Researcher: My starting design is an antibody Fv against a bacterial Smr domain-containing protein.

Target: MVKIINLEAGMPTVEQAQVRLLSEIRRARAERATAVKIIHGYGSSGVGGKLRTAMRSYLAQLRRGGKVGCYVAGEDWSVFHSEARELLSSCPELKRDRDLELGNPGITIALL

Starting design: VH: QVQLQQSGAELVKPGASVKLSCKASGYTFTTYAMNWVRQRPEQGLEWIGWIIPGNGDTQYNEKFKGKATLTTDTSSSTAYMQLSRLTSEDSAVYFCARPYRRSQLGYWGQGTLVTVSA VL: DIVMTQSPATLSVTPGDRVSLSCRASQSINKKLHWYQQKSHESPRLLIKYATTLESGIPSRFSGSGSGSDFTLSINSVEPEDVGVYYCQNSLGGLITFGAGTKLELK

Predicted starting complex, target first:
Amino acid sequence: MVKIINLEAGMPTVEQAQVRLLSEIRRARAERATAVKIIHGYGSSGVGGKLRTAMRSYLAQLRRGGKVGCYVAGEDWSVFHSEARELLSSCPELKRDRDLELGNPGITIALL
Amino acid sequence: QVQLQQSGAELVKPGASVKLSCKASGYTFTTYAMNWVRQRPEQGLEWIGWIIPGNGDTQYNEKFKGKATLTTDTSSSTAYMQLSRLTSEDSAVYFCARPYRRSQLGYWGQGTLVTVSA
Amino acid sequence: DIVMTQSPATLSVTPGDRVSLSCRASQSINKKLHWYQQKSHESPRLLIKYATTLESGIPSRFSGSGSGSDFTLSINSVEPEDVGVYYCQNSLGGLITFGAGTKLELK
């Protein structure tokens, strides 16, 4: 099961988005999701671009702490990418994801 | 800068096998699939398959299953393709190619000519 | 399996001509279509990615259009250096398919 986490809604600060991301990951895990699709945006607005950078950095921290597995940027979201292959193998329903292959810079996909 | 350097031309007899190489540089070898493409004389491009270095995941064109075997050596950043039971139909130029970030094949090797002649 | 059908097989042109090359997929592939140029004795070169996006360093006389199953590569004023074979490619489901190619040649 794939859960969608929209961090862009409400124009949050980086700190607010970090708290929400961790909370949403814990909820997704409790609901037995195998992966999360994180929407953080990428635009020239002060929120989208900073949110993308900060959330990907935070995911690196969460991975080191064992809270998530591998993750892949939307720009790399393709069957030709090693971490994407791991996600698709672990969560086959991601093969039907609308953003697969299309290079959406506003998302990151993470394994739980 | 990404570079893909392929092994030199091969002249082989029918029934033999050949192992072609593609040495990669300028990027993290294990991140992206390495693709192989055949081009027979006066003909178009035929995709053979790809391999993700490190974990060994592969996908083959059904036409080439049993003909081509893809492997890698991550310590030398080199991809290999073995072609078995060669016939004159296998005489072609063989390219390795890597996507930029997804499926568009932006980096190509120079090609290796394989000639199968009795 | 997806079949990619390119037409025409050969196109004879005069420099300055506006030309259009067709690629049809046997089923919808959205915008997952790429165009390549291959000059004699060279490796293929990526021209256009995702149906419409011009690759960096490619002359602006090249353009792509289409979505779904019908795609077009256009050259608005052919140069002698554009001689070669043009291929379309898709990658649905991790399977790569090339069209048979369109040979562009000078009259």

How does it sit?

Modeller: The structures and binding effects I describe are all computed, not measured. Numbering runs sequentially along each chain, without an antibody scheme.

Target Phe80 lies against heavy Ala33, Trp50 and Ser103 and light Ser91 and Ile96. Heavy Thr31 and Tyr32 meet target His81, while heavy Asp57 and Arg101 form salt bridges with target Arg85 and Asp76, respectively. Both chains reach target Glu101.

Researcher: Heavy Arg101 also rests against target Glu75. Is heavy Arg101Val an upgrade for binding?

Modeller: No, it's a large predicted downgrade. The mutant can't be placed reliably, so contacts can't explain it. Valine, branched close to the backbone, may suit this loop poorly.

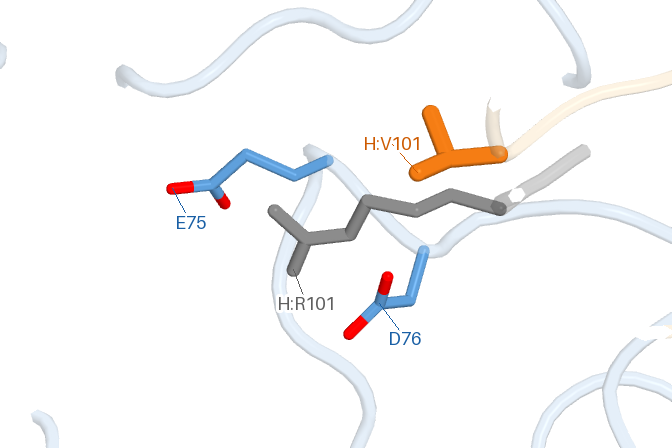
Heavy Arg101Val, with the old side chain gray, the new one orange, and target Glu75 and Asp76 blue. The close-ups each come from a single predicted structure, whose polar contacts are dashed; some don't hold up in repeat predictions, and the text doesn't count them.

Researcher: Heavy Arg102 hydrogen-bonds to the backbones of target Glu75 and Glu101 and touches Ser78 and Gly103. Should I prioritize heavy Arg102Ser?

Modeller: Yes, predicted binding rises sharply, and this becomes the parent, the design later changes build on. Serine hydrogen-bonds to target Glu101. Heavy Tyr32 gains a hydrogen bond to target Asp76, heavy Pro99 meets target Phe80, and light Tyr50 meets target Leu102, although heavy Ser103 and light Tyr50 give up bonds to target Glu101. A small residue probably lets the interface settle differently.

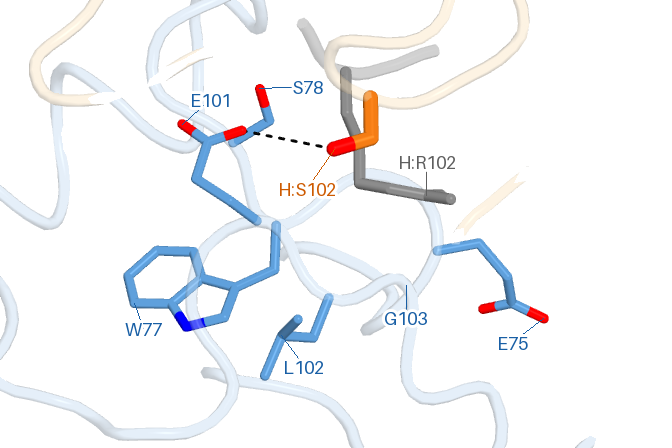
Heavy Arg102Ser among target Glu75, Ser78, Glu101 and Gly103.

Researcher: Light Lys32 lies against target Glu101 and Leu102. Tag light Lys32Tyr: better, worse or tie.

Modeller: Far worse, by prediction. No dependable bound structure emerges, so I can only guess that the rigid ring fits badly.

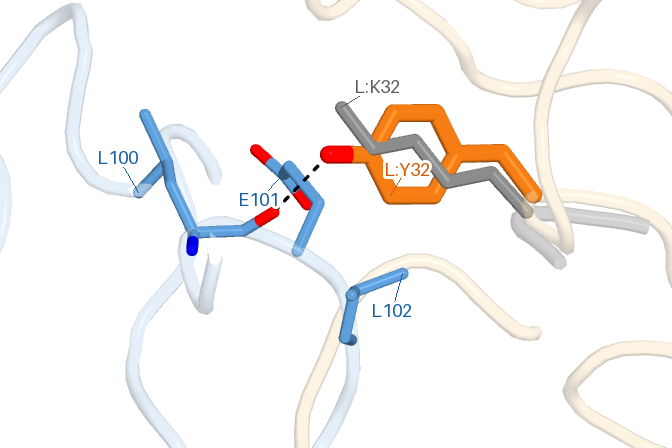
Light Lys32Tyr beside target Leu100, Glu101 and Leu102.

Researcher: Heavy Thr30 only grazes target Ser82. Is heavy Thr30Asn an improvement or a regression?

Modeller: Neither; modelled binding is on par, and threonine stays. Asparagine grazes the same residue, probably too lightly to matter.

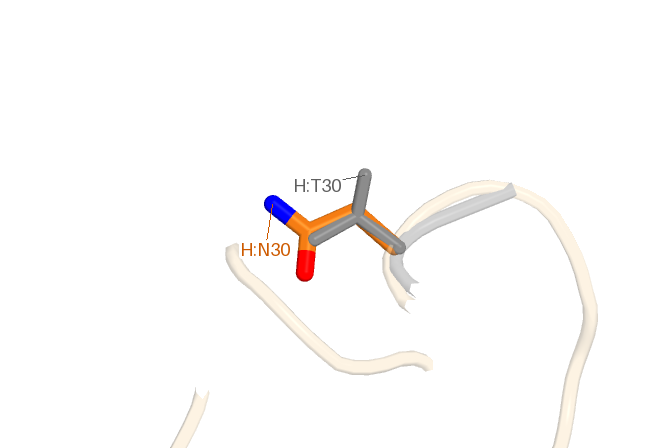
Heavy Thr30Asn, with no target residue near enough to draw.

Researcher: Heavy Tyr32 touches target His81 and hydrogen-bonds to Asp76. Is heavy Tyr32Phe an upgrade over the parent?

Modeller: No, it's a predicted downgrade. The ring still meets target His81, but the hydrogen bond goes with the hydroxyl, which likely accounts for the loss.

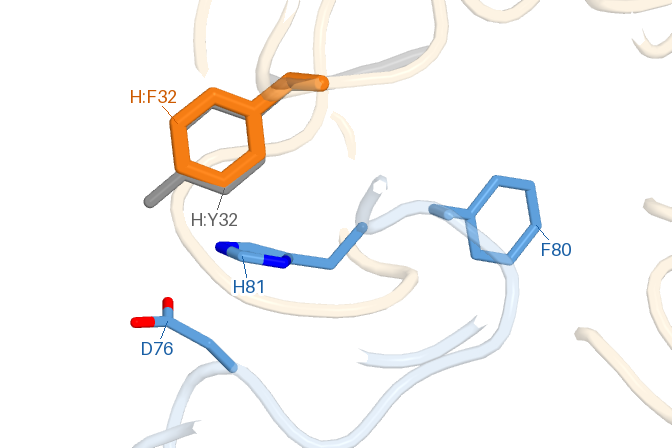
Heavy Tyr32Phe with target Asp76, Phe80 and His81.

Researcher: Light Lys31 just brushes target Leu102. Should I prioritize light Lys31Val?

Modeller: No particular reason; expected binding is essentially unchanged, so lysine stays. Valine also brushes that leucine, apparently too lightly to gain from being hydrophobic.

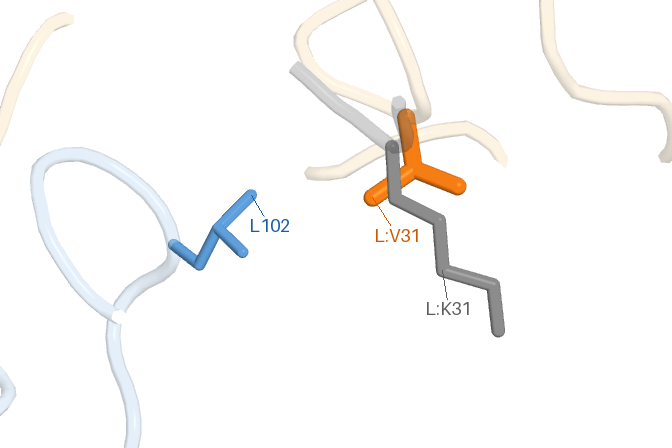
Light Lys31Val near target Leu102.

Researcher: Heavy Arg101 contacts target Glu75 and Asp76, with a salt bridge to the latter. How would you tag heavy Arg101Glu?

Modeller: Worse, by a wide computed margin. Glutamate keeps only the contact with target Glu75. Beyond losing the bridge, it puts a negative charge beside two acidic residues, which probably repel it.

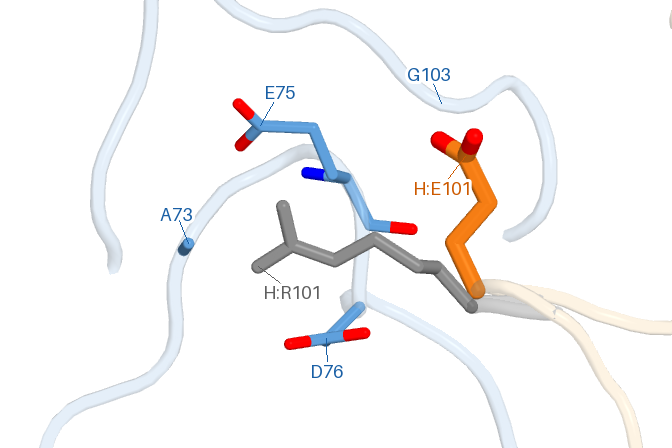
Heavy Arg101Glu with target Ala73, Glu75, Asp76 and Gly103.

Researcher: Back to light Lys32, against target Glu101 and Leu102. Is light Lys32Leu an improvement or a regression?

Modeller: Neither; it's predicted to match the parent, which stands. Leucine keeps both contacts, though heavy Ser102 loses its hydrogen bond to target Glu101. This suggests lysine's hydrocarbon stretch matters more here than its charge.

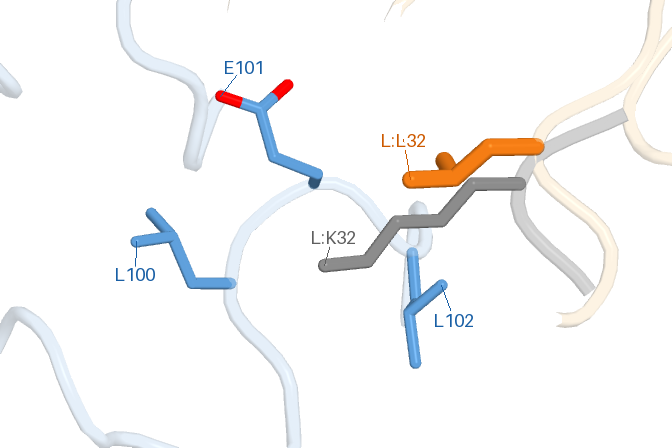
Light Lys32Leu beside target Leu100, Glu101 and Leu102.

Researcher: Heavy Ile52 sits against target Phe80, Ser82 and Arg85. Is heavy Ile52Met an upgrade?

Modeller: Yes, it's a predicted upgrade and becomes the parent, keeping heavy Ser102. Methionine holds those contacts and adds target His81. Its longer, unbranched side chain probably follows this surface more closely.

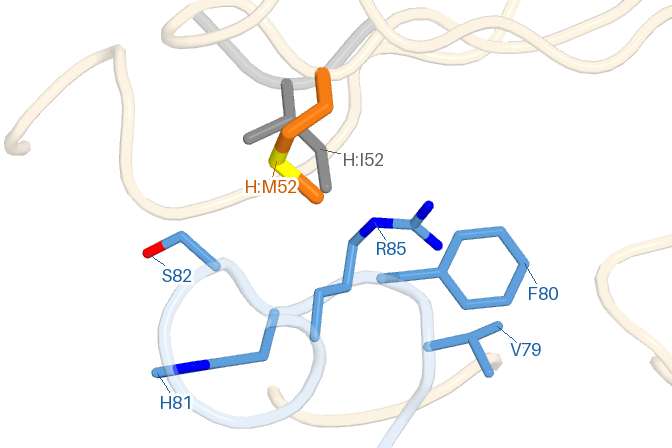
Heavy Ile52Met among target Phe80, His81, Ser82 and Arg85.

Researcher: Heavy Thr31 leans on target His81 and shares a backbone hydrogen bond with Ser82. Does heavy Thr31Asp deserve priority?

Modeller: No, deprioritize it; computed binding falls. The backbone bond survives, and heavy Thr30 gains one to target Ser82, but the contact with target His81 disappears. Charged aspartate seems a poor substitute for threonine's partly nonpolar surface.

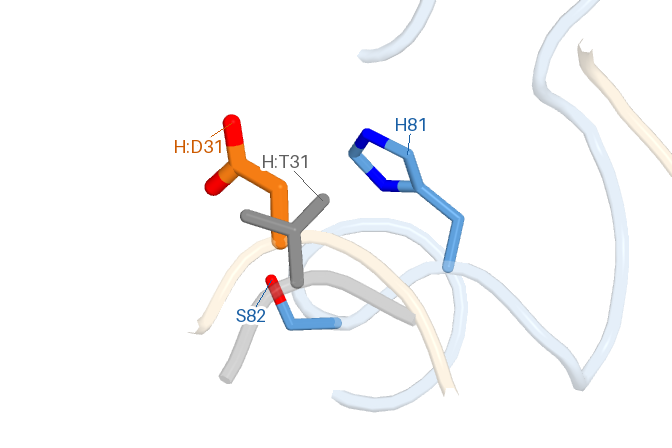
Heavy Thr31Asp beside target His81 and Ser82.

Researcher: Heavy Arg101 still touches target Glu75 and pairs with Asp76. Is heavy Arg101Gly better, worse or a tie?

Modeller: A predicted tie, so arginine stays. Glycine only skims target Glu75 through Ser78, while heavy Tyr32 gains contact with target Asp76. The salt bridge therefore looks dispensable, at least in this parent. Glycine may allow a loop shape that valine hinders, without bringing glutamate's charge.

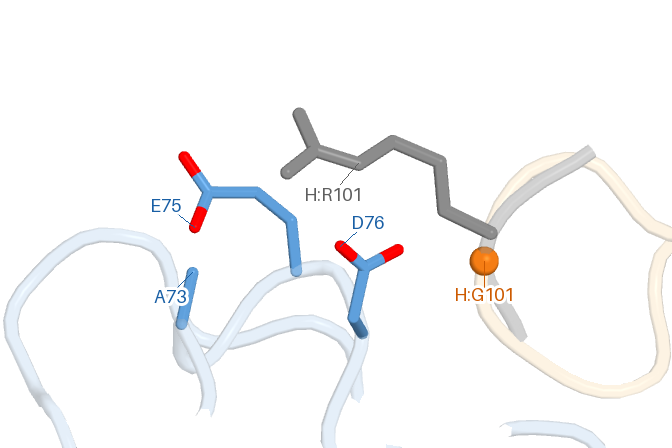
Heavy Arg101Gly with target Ala73, Glu75 and Asp76.

Researcher: Light Lys31 remains at the fringe of target Leu102. Is light Lys31Arg an improvement or a regression?

Modeller: Neither; it's modelled on par and isn't carried forward. Arginine keeps the charge and the glancing contact, so the target probably sees little difference.

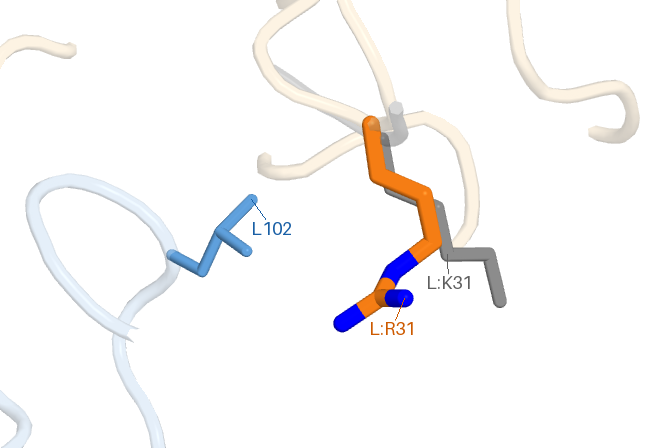
Light Lys31Arg near target Leu102.

Researcher: Heavy Trp50 spans target Phe80 and Arg85. Is heavy Trp50Leu an upgrade?

Modeller: No, the prediction is a downgrade. Leucine reaches only target Phe80. Heavy Asp57 also loses its salt bridge to target Arg85, and heavy Met52 its contact with target His81. The broad indole ring may support its neighbours as well as making contacts itself.

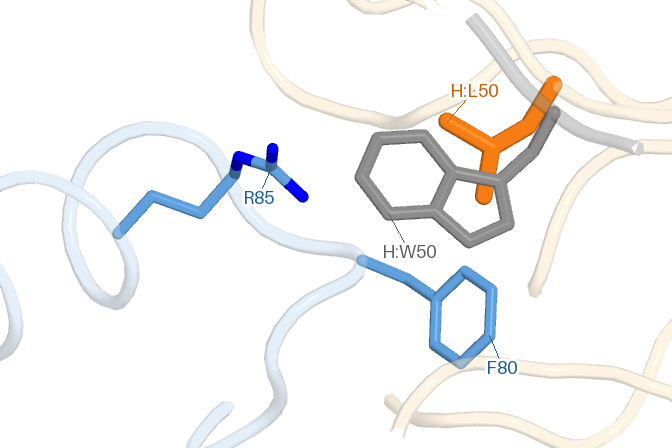
Heavy Trp50Leu with target Phe80 and Arg85.

Researcher: Light Ser91 touches target Phe80. Should I prioritize light Ser91Ala?

Modeller: No particular reason; predicted binding is about the same, and serine stays. Alanine meets the same ring, suggesting the hydroxyl contributes little.

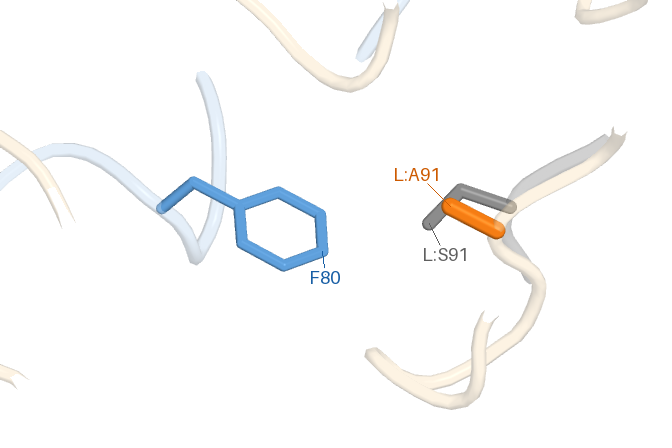
Light Ser91Ala beside target Phe80.

Researcher: In this parent, light Lys32 hydrogen-bonds to the backbone of target Leu100, besides touching Glu101 and Leu102. What's the tag for light Lys32Phe?

Modeller: Worse, with a large predicted drop. The ring touches those residues but can't make the hydrogen bond. Heavy Ser102 loses its bond to target Glu101, and light Asn30 its contact with target Leu102. Since leucine is tolerated and tyrosine isn't, aromatic bulk is a likelier cause than lost charge.

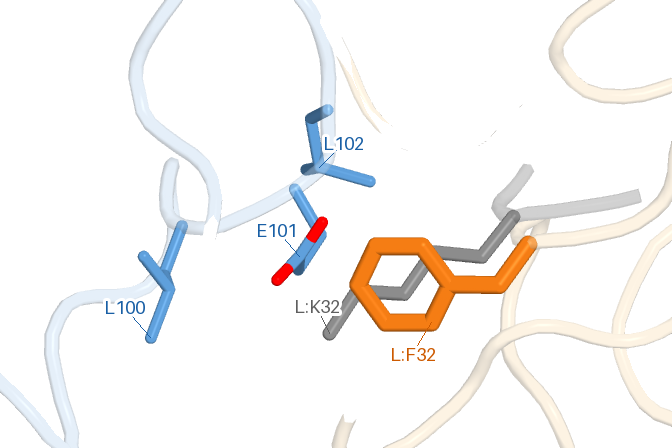
Light Lys32Phe beside target Leu100, Glu101 and Leu102.

Researcher: Heavy Ser102 hydrogen-bonds to target Glu101. Is heavy Ser102Leu an improvement or a regression?

Modeller: A regression in modelled binding. Leucine touches target Asp76, Trp77, Ser78 and Glu101, but the hydrogen bond is gone. Light Asn30 also parts from target Leu102, and light Tyr50 from target Gly103. As with the original arginine, bulk here may keep the light chain from settling.

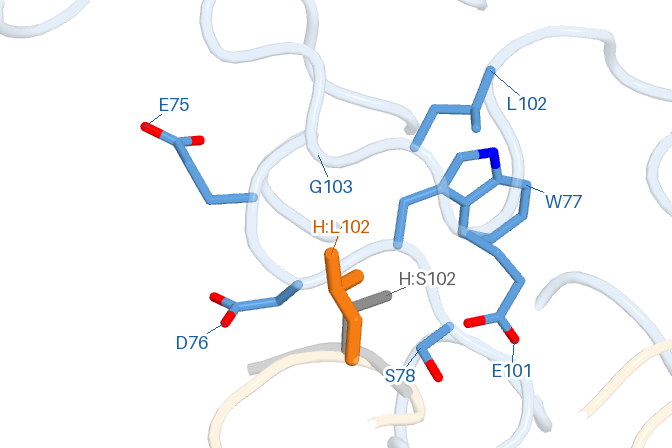
Heavy Ser102Leu among target Asp76, Trp77, Ser78 and Glu101.

Researcher: Which design comes out best overall?

Modeller: The one carrying heavy Arg102Ser and heavy Ile52Met. It's predicted to bind far better than the start, and its interface is modelled with confidence.

Final design: VH: QVQLQQSGAELVKPGASVKLSCKASGYTFTTYAMNWVRQRPEQGLEWIGWIMPGNGDTQYNEKFKGKATLTTDTSSSTAYMQLSRLTSEDSAVYFCARPYRSSQLGYWGQGTLVTVSA VL: DIVMTQSPATLSVTPGDRVSLSCRASQSINKKLHWYQQKSHESPRLLIKYATTLESGIPSRFSGSGSGSDFTLSINSVEPEDVGVYYCQNSLGGLITFGAGTKLELK

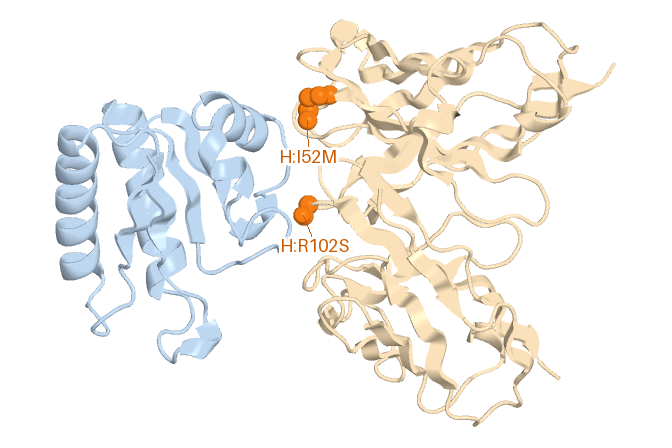
The whole final complex, with the target pale blue, the binder pale orange, and heavy Met52 and Ser102 as orange spheres.

Researcher: So what does this target want from a binder?

Modeller: The predictions favor enclosing target Phe80 with heavy Ala33, Trp50, Met52, Pro99 and Ser103 and light Ser91 and Ile96. Along target Phe80 to Arg85, they prefer a broad aromatic at heavy 50 and a flexible hydrophobic side chain at heavy 52, with heavy Asp57 pairing with the arginine. Beside target His81, they favor heavy Thr31 and Tyr32, although the tyrosine's hydrogen bond is absent from the final model.

Near target Glu101, they favor a small polar residue at heavy 102 and a nonaromatic one, lysine or leucine, at light 32. Heavy 101 accepts arginine or glycine, while heavy 30, light 31 and light 91 seem indifferent to the changes tried.

They argue against rings at light 32, bulk at heavy 102, valine or glutamate at heavy 101, aspartate at heavy 31, phenylalanine at heavy 32 and leucine at heavy 50.